Researcher: The target is a transposase family protein from an unclassified Symploca, possibly just one domain: MKTISVPFTTEVISNNQVSSVEQTEAGELIIGIEAILSDLYQPIQETKQYPFEISDTYTVMVQELGLPNQKVRYKVAVKQCYFIDGNNLKHHFNWPVKGLSLRLGISEAVIYKMIYFLQNTNLSFVEISNLLNDLYQVKPCAGVLNFMQANYLR

The starting minibinder is: SEYVKALKELFRLVNKVKAAKTKKDGFKALRELLKFIKENMEKGSPSWIQYIGLVKKFAREIEGLPN

Predicted structure:
């Protein structure tokens, strides 16, 4: 076979480091993702002035737009960091991972797709969630639904 | 599997383009990525459209690298 089908979004792949690619026994695709840590991509102004240190790393699973026959998730290595300012005060932050909502456990592409359906259909949030599951194998949690209601209902 | 091997190669090539520090290295890596897309993705498919778009984005960025 000469052709492959890949996840639709390139933002996550292009702006982050891909560290692994795995397929589970159930056929789910899991792509390891971590932020590119460089001076050009610093998340706060103060880290340009003060060197930062990585204090811990932990894993978050994030859902991505898949295909009807291919579930896709990111295994995200989140870097917990800190710096010490000129007043000897410690400041903690997580290095951002572009294209993802770690809090919501979904990619920005999923969020934009939900917004698209909210703006272009009369479907309820539950109906949109079911549609995402059927077309893209994404099951947004209750927290996503609450976020969408708070920010995009009128 | 052959699918996972193909994805690993795709992402290795994407990473290689991002790691380039000169125009010469950048366009060399980009040509390899474009060849992979042409050989492995159906022309006009959603994947092909997105990754051709990424190649165009990378080309613009590589023009900004030192020679």
């Amino acid at each position: 076979m000469k052709t492959i089908s890949v996840p639709f979004t390139t933002e996550v792949i292009s702006n982050n480091q891909v560290s692994s690619v795995e397929q589970t026994e159930a056929g789910e695709l899991i792509i390891g993702i971590e932020a590119i840590l460089s001076d050009l991509y610093q998340p706060i102004q103060e880290t340009k002035q003060y060197p930062f240190e990585i204090s811990d790393t932990y894993t978050v699973m994030v859902q991505e737009l898949g295909l009807p026959n291919q579930k896709v998730r990111y295994k995200v290595a989140v870097k917990q960091c800190y710096f010490i300012d000129g007043n000897n005060l410690k400041h903690h932050f997580n290095w951002p991972v572009k294209g993802l909502s770690l809090r919501l456990g979904i990619s920005e592409a999923v969020i934009y797709k939900m917004i698209y359906f909210l703006q272009n259909t009369n479907l309820s949030f539950v109906e949109i969630s079911n549609l995402l599951n059927d077309l893209y194998q994404v099951k947004p949690c209750a927290g996503v639904l609450n976020f969408m209601q708070a920010n995009y209902l009128r | 599997s052959e699918y996972v091997k193909a994805l690993k190669e795709l992402f290795r090539l994407v990473n290689k383009v991002k790691a380039a520090k000169t125009k010469k290295d950048g366009f060399k890596a980009l040509r390899e990525l474009l060849k992979f897309i042409k050989e492995n993705m159906e022309k006009g498919s959603p994947s092909w459209i997105q990754y051709i778009g990424l190649v165009k984005k990378f080309a613009r960025e590589i023009e900004g690298l030192p020679n």

Modeller: Every structure and binding outcome here is computed; nothing is measured.

Researcher: The first candidate changes binder tyrosine 51 to histidine, leucine 54 to isoleucine and phenylalanine 58 to arginine, all in helix 3. On the target, Tyr51 packs against Val6 and Thr10, Leu54 meets Thr10 and Ser14, and Phe58 grazes Ser14. Tighter, looser or the same?

Modeller: Looser, by prediction, so the starting design remains our template. Arg58 hydrogen-bonds to the backbone of target Ser14, but His51 loses target Thr10 and Ile54 loses Ser14. Binder Lys18 also drops two hydrogen bonds. These losses may outweigh the gain.

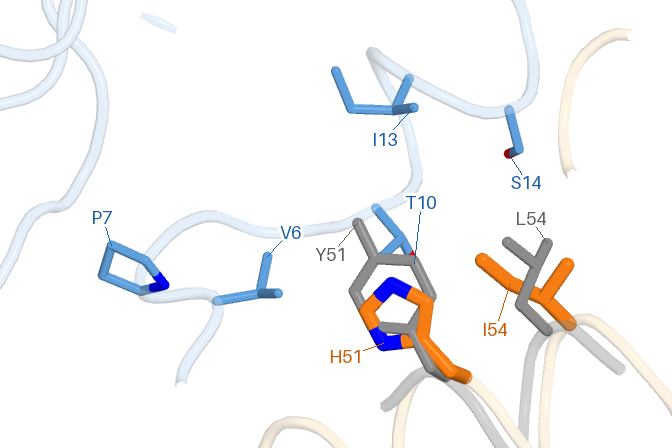
Tyrosine 51 to histidine and leucine 54 to isoleucine near target Val6, Thr10 and Ser14, with old side chains gray, new ones orange and target residues blue. The close-ups each come from a single predicted structure, whose polar contacts are dashed; a bond that most other predictions lack is treated as absent in the text.

Researcher: In helix 1, take tyrosine 3 to tryptophan, alanine 6 to glutamate and asparagine 15 to glutamine. The first two touch target Ile4, and they and Asn15 line the interface, with Tyr3 bonding to the target backbone at Ser5 and Asn15 at Val18. Which way does affinity move?

Modeller: Predicted affinity stays about level, and the template stands. Trp3 adds target Leu29 and Gln70, while Gln15 switches to the target backbone at Ile13 and Asn16, displacing bonds from binder Lys18. Gains and losses seem to cancel.

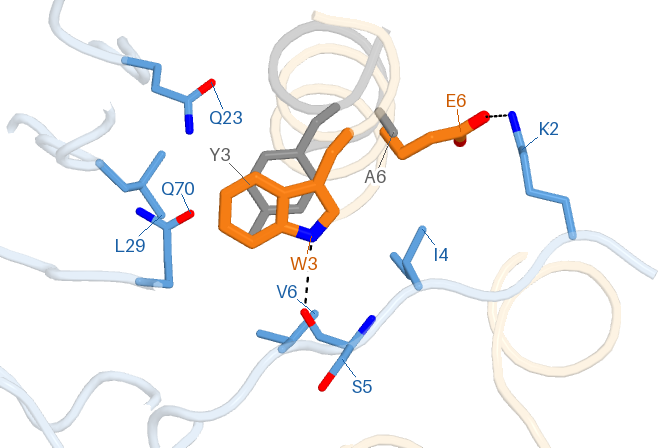
Tyrosine 3 to tryptophan and alanine 6 to glutamate, with target Ile4, Ser5, Leu29 and Gln70.

Researcher: Leucine 10, in helix 1, only brushes target Val6. Does changing it to tyrosine undermine the template?

Modeller: Yes, severely, in the prediction. No reliable complex emerges. Such slight contact explains little, though the ring may disturb the binder's own packing.

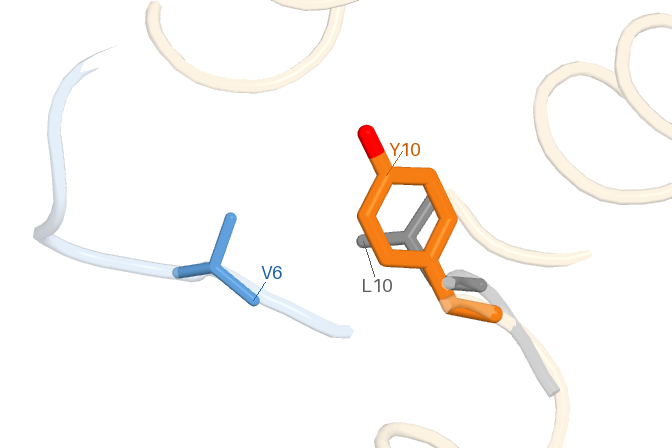
Leucine 10 to tyrosine, beside target Val6.

Researcher: How do asparagine 40 to leucine and glutamine 50 to glutamate compare? Asn40, in helix 2, bonds backbone to backbone with target Ile4. Gln50, in helix 3, packs against target Phe8 and bonds to its backbone.

Modeller: Predicted binding is far worse, with no dependable placement. Glutamate cannot donate a side-chain hydrogen bond as glutamine can, but either mutation could be responsible.

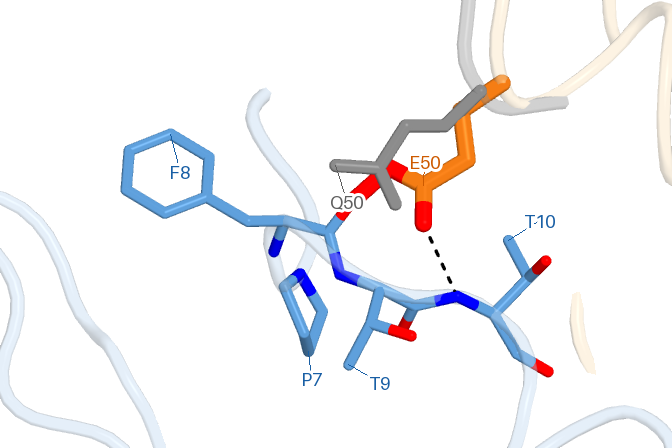
Glutamine 50 to glutamate, near target Phe8, Thr9 and Thr10.

Researcher: Take phenylalanine 11 to valine, asparagine 15 to threonine and serine 47 to tryptophan. Phe11 nestles among target Ile13, Val18, Val21 and Ile31. Asn15 bonds to the target backbone at Val18, and Ser47, in helix 3, at Val6. Is the binder less sticky?

Modeller: Much less, by prediction, and its position becomes uncertain. Valine probably underfills that hydrophobic patch, although the other mutations may contribute.

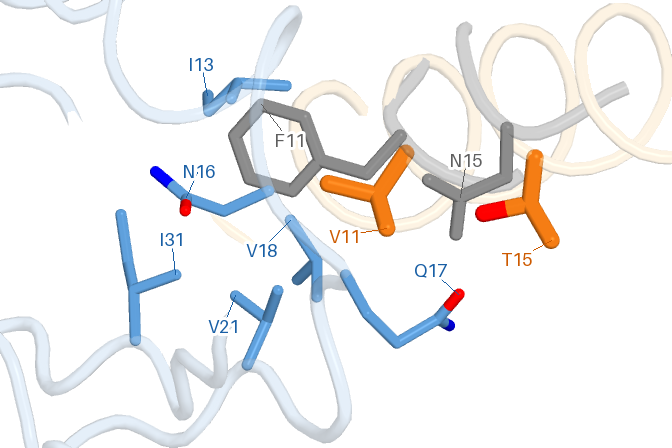
Phenylalanine 11 to valine and asparagine 15 to threonine, with target Ile13, Val18, Val21 and Ile31.

Researcher: What is the verdict on lysine 8 to alanine? This helix 1 lysine rests against target Val21.

Modeller: Tighter in the model, making this the new template. Ala8 keeps that contact, and binder Met41 now reaches target Ile4. A small, helix-friendly side chain may suit valine better than a long, charged one.

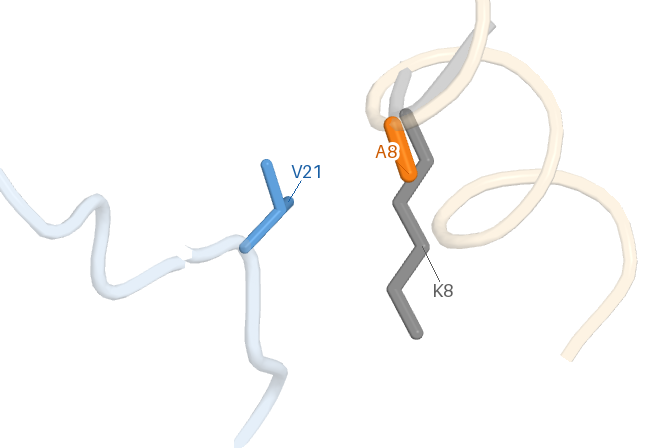
Lysine 8 to alanine, beside target Val21.

Researcher: Where does affinity go with lysine 18 to glutamine and lysine 57 to arginine? Lys18, in helix 1, bonds to the target backbone at Ile13 and Asn16. Lys57, in helix 3, skims target Ser14 and Asn15.

Modeller: Upward, as predicted, and both join the template. Gln18 bonds to the target backbone at Ser14 and Asn16. Arg57 bonds to target Ser14, including its backbone, and Asn15. Arginine's multiple donors plausibly suit this polar spot, though the mutations are not separated.

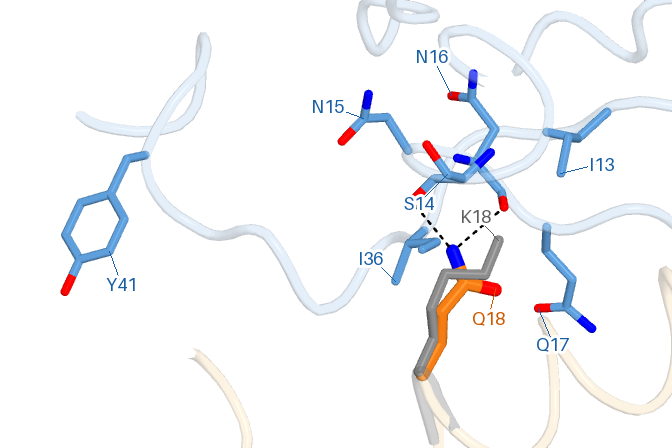
Lysine 18 to glutamine, with target Ile13, Ser14 and Asn16.

Researcher: Leu54 lies against target Thr10 and Ser14. Does leucine 54 to alanine undermine that?

Modeller: Yes, modelled binding weakens. Ala54 hardly reaches target Ser14 and loses Thr10. Recalling the isoleucine candidate, leucine's reach seems useful for spanning both.

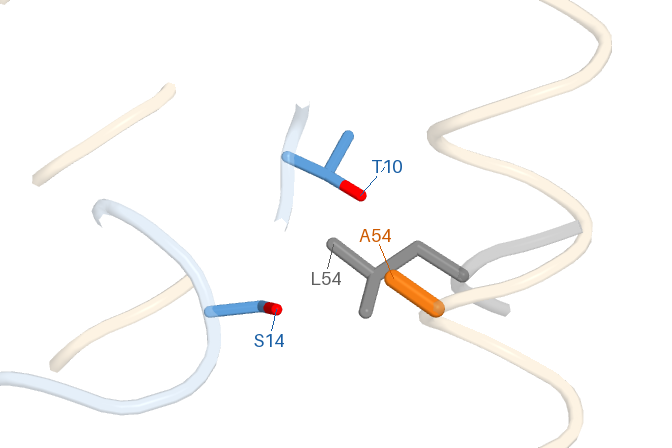
Leucine 54 to alanine, near target Thr10 and Ser14.

Researcher: How do lysine 28 to alanine, in helix 2, and lysine 43 to glutamate, in a loop, compare? Neither lysine consistently touches the target.

Modeller: Predicted binding is comparable, so neither is kept. The replacements also make no lasting contact, which probably explains it.

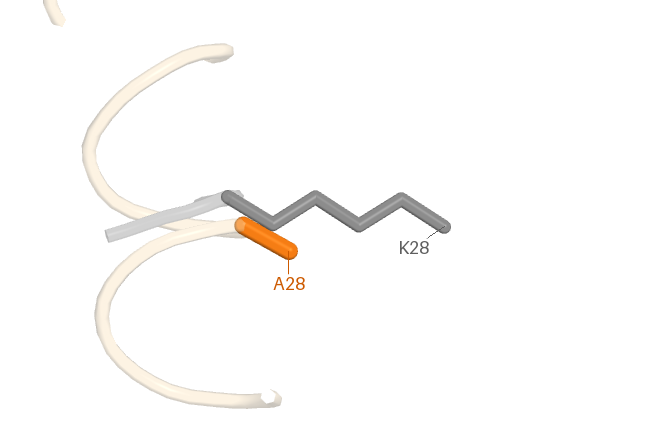
Lysine 28 to alanine, with no target residue close enough to draw.

Researcher: Arg57 bonds to target Ser14 and Asn15. Is the binder less sticky with arginine 57 to glutamine?

Modeller: Yes, in the prediction. Gln57 has no stable hold on the target, and binder Val14 and Tyr51 lose target Ile13. Glutamine is polar but probably too short.

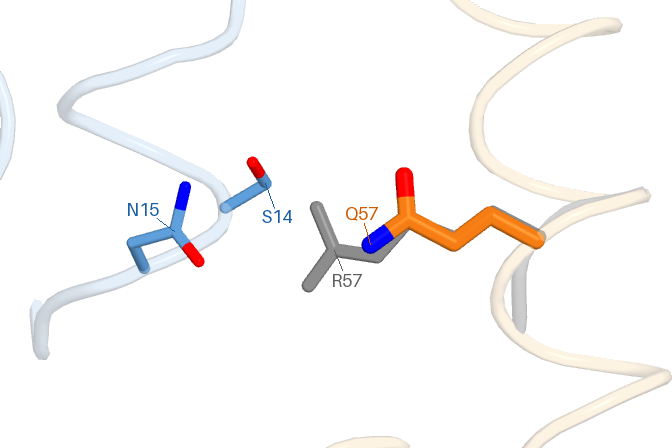
Arginine 57 to glutamine, near target Ser14 and Asn15.

Researcher: And the verdict on arginine 57 to tyrosine, at the same bonding site, plus lysine 38 to glutamate, a helix 2 position without steady target contact?

Modeller: Looser, as computed. Neither new residue engages the target. Losing arginine's bonds again is the likelier cause.

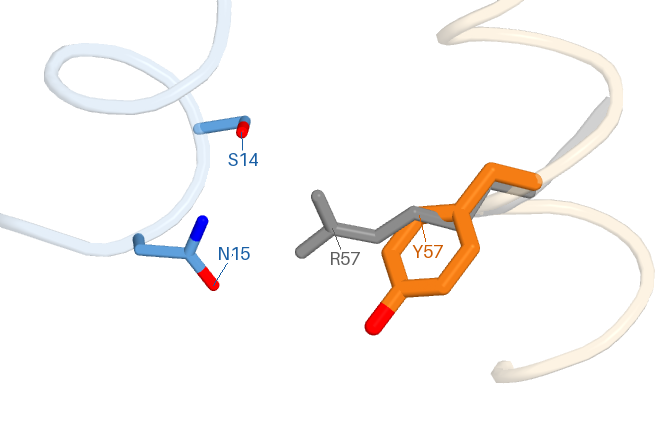
Arginine 57 to tyrosine, near target Ser14 and Asn15.

Researcher: Consider leucine 10 to isoleucine, loop glutamate 42 to tyrosine and tyrosine 51 to arginine. On the target, Leu10 grazes Val6, Glu42 grazes Thr3, and Tyr51 covers Val6, Thr10 and Ile13. Which way does affinity go?

Modeller: Sharply downward by prediction, without a trustworthy pose. Arginine may sit poorly on that largely nonpolar surface, but its effect is not isolated.

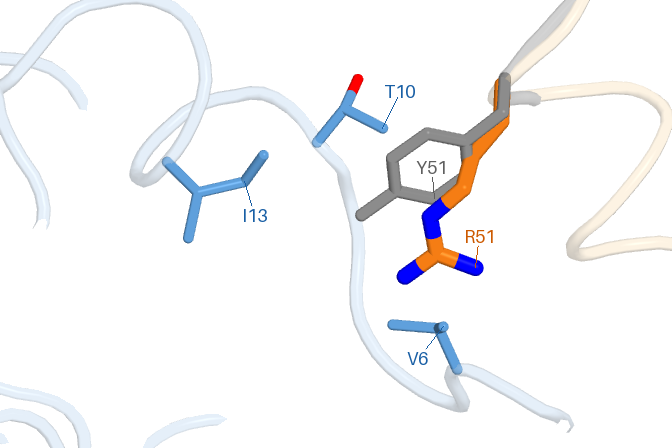
Tyrosine 51 to arginine, overlaid on the template's pose, with target Val6, Thr10 and Ile13.

Researcher: Do lysine 28 to alanine, methionine 41 to glutamate and glycine 53 to alanine undermine the template? Only Met41, in the loop after helix 2, steadily touches the target, at Ile4.

Modeller: No, they build on its predicted binding, and all three are carried forward. Glu41 hydrogen-bonds to target Thr3 and Ser5 and to the backbone at Ile4 and Ser5. Binder Leu7, Leu10 and Asn40 now pack against target Ile4. The carboxylate likely suits those hydroxyl and backbone donors, while Ala53 may stiffen helix 3.

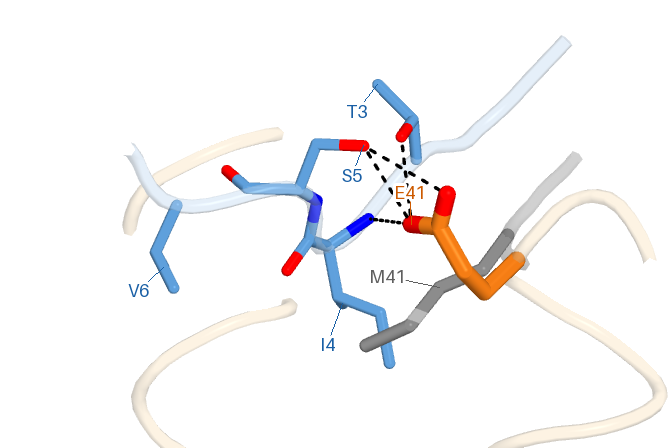
Methionine 41 to glutamate, with target Thr3, Ile4 and Ser5.

Researcher: How do leucine 10 to proline and asparagine 40 to histidine compare? Both original residues touch target Ile4, and Asn40 retains its backbone bond.

Modeller: Far worse in the prediction, which finds no convincing arrangement. Proline probably disrupts helix 1, obscuring histidine's effect.

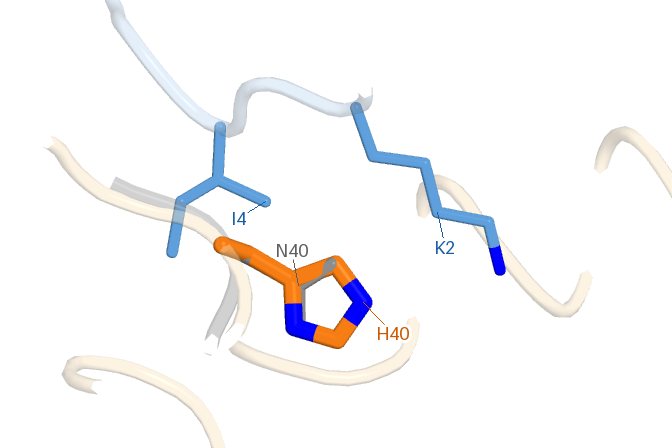
Asparagine 40 to histidine, overlaid on the template's pose, with target Lys2 and Ile4.

Researcher: Is the binder less sticky with asparagine 15 to tyrosine and asparagine 40 to tryptophan? Asn15 touches target Gln17 and bonds to Val18's backbone, while Asn40 holds target Ile4.

Modeller: Far less, by prediction, with no clear binding mode. Either ring might crowd the close approach to the target backbone.

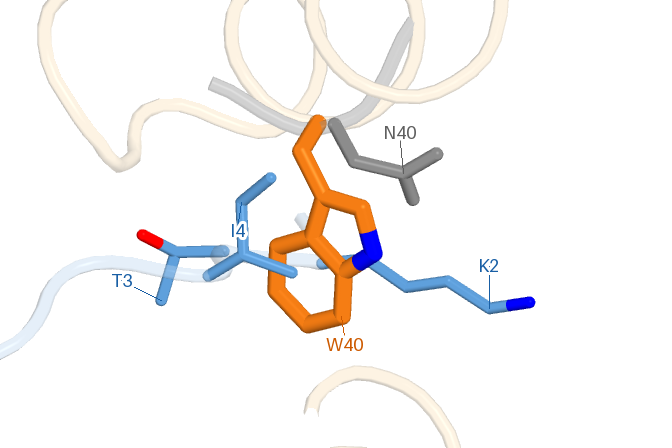
Asparagine 40 to tryptophan, overlaid on the template's pose, with target Lys2, Thr3 and Ile4.

Researcher: What is the verdict on asparagine 15 to arginine with glutamate 41 to methionine? Asn15 meets target Gln17 and Val18, and Glu41 grips target Thr3 through Ser5.

Modeller: Much looser, as modelled. Arg15 preserves asparagine's contacts, but Met41 only packs against target Ile4, which binder Leu7, Leu10 and Asn40 stop packing against. That points to the lost glutamate network, without clearing arginine.

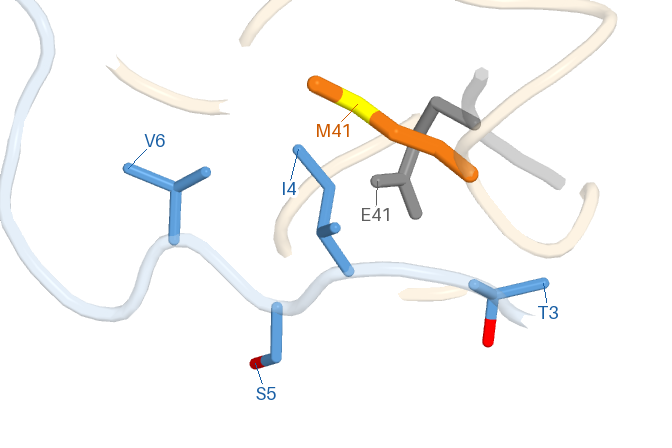
Glutamate 41 to methionine, with target Thr3, Ile4 and Ser5.

Researcher: Which design comes out best?

Modeller: The template carrying Ala8, Gln18, Ala28, Glu41, Ala53 and Arg57. It has a confidently modelled interface and is predicted to bind far better than the start: SEYVKALAELFRLVNKVQAAKTKKDGFAALRELLKFIKENEEKGSPSWIQYIALVKRFAREIEGLPN

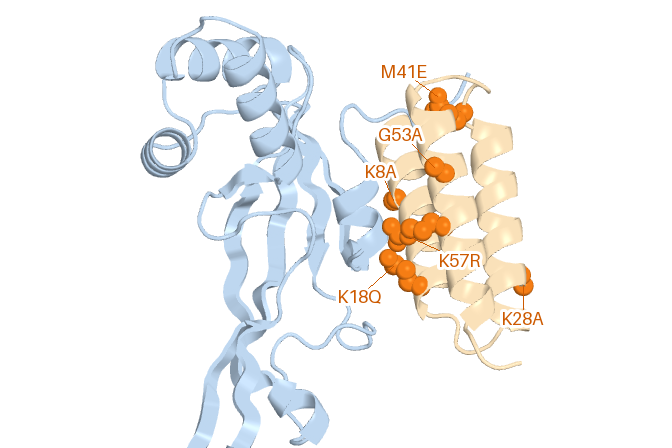
The final complex, with the target pale blue, the binder pale orange and mutated side chains as orange spheres.

Researcher: What does this target want from a binder?

Modeller: The predictions favor hydrophobic packing flanked by hydrogen bonds, many to the target backbone. Binder Leu7 and Phe11 cover the patch around target Val21, with small Ala8 alongside, while Tyr51 and Leu54 cover target Thr10. At one end, binder Glu41 supplies acceptors and Asn40 a backbone bond for target Thr3 through Ser5. At the other, Gln18 and long Arg57 supply donors around target Ser14 through Asn16. Binder Asn15, Ser47 and Gln50 add further backbone bonds.

The predictions argue against shortening binder Leu54, replacing Arg57 or putting tyrosine at position 10. Less directly, since those mutations come in combinations, they discourage shrinking Phe11 or replacing Asn40, Glu41 or Tyr51.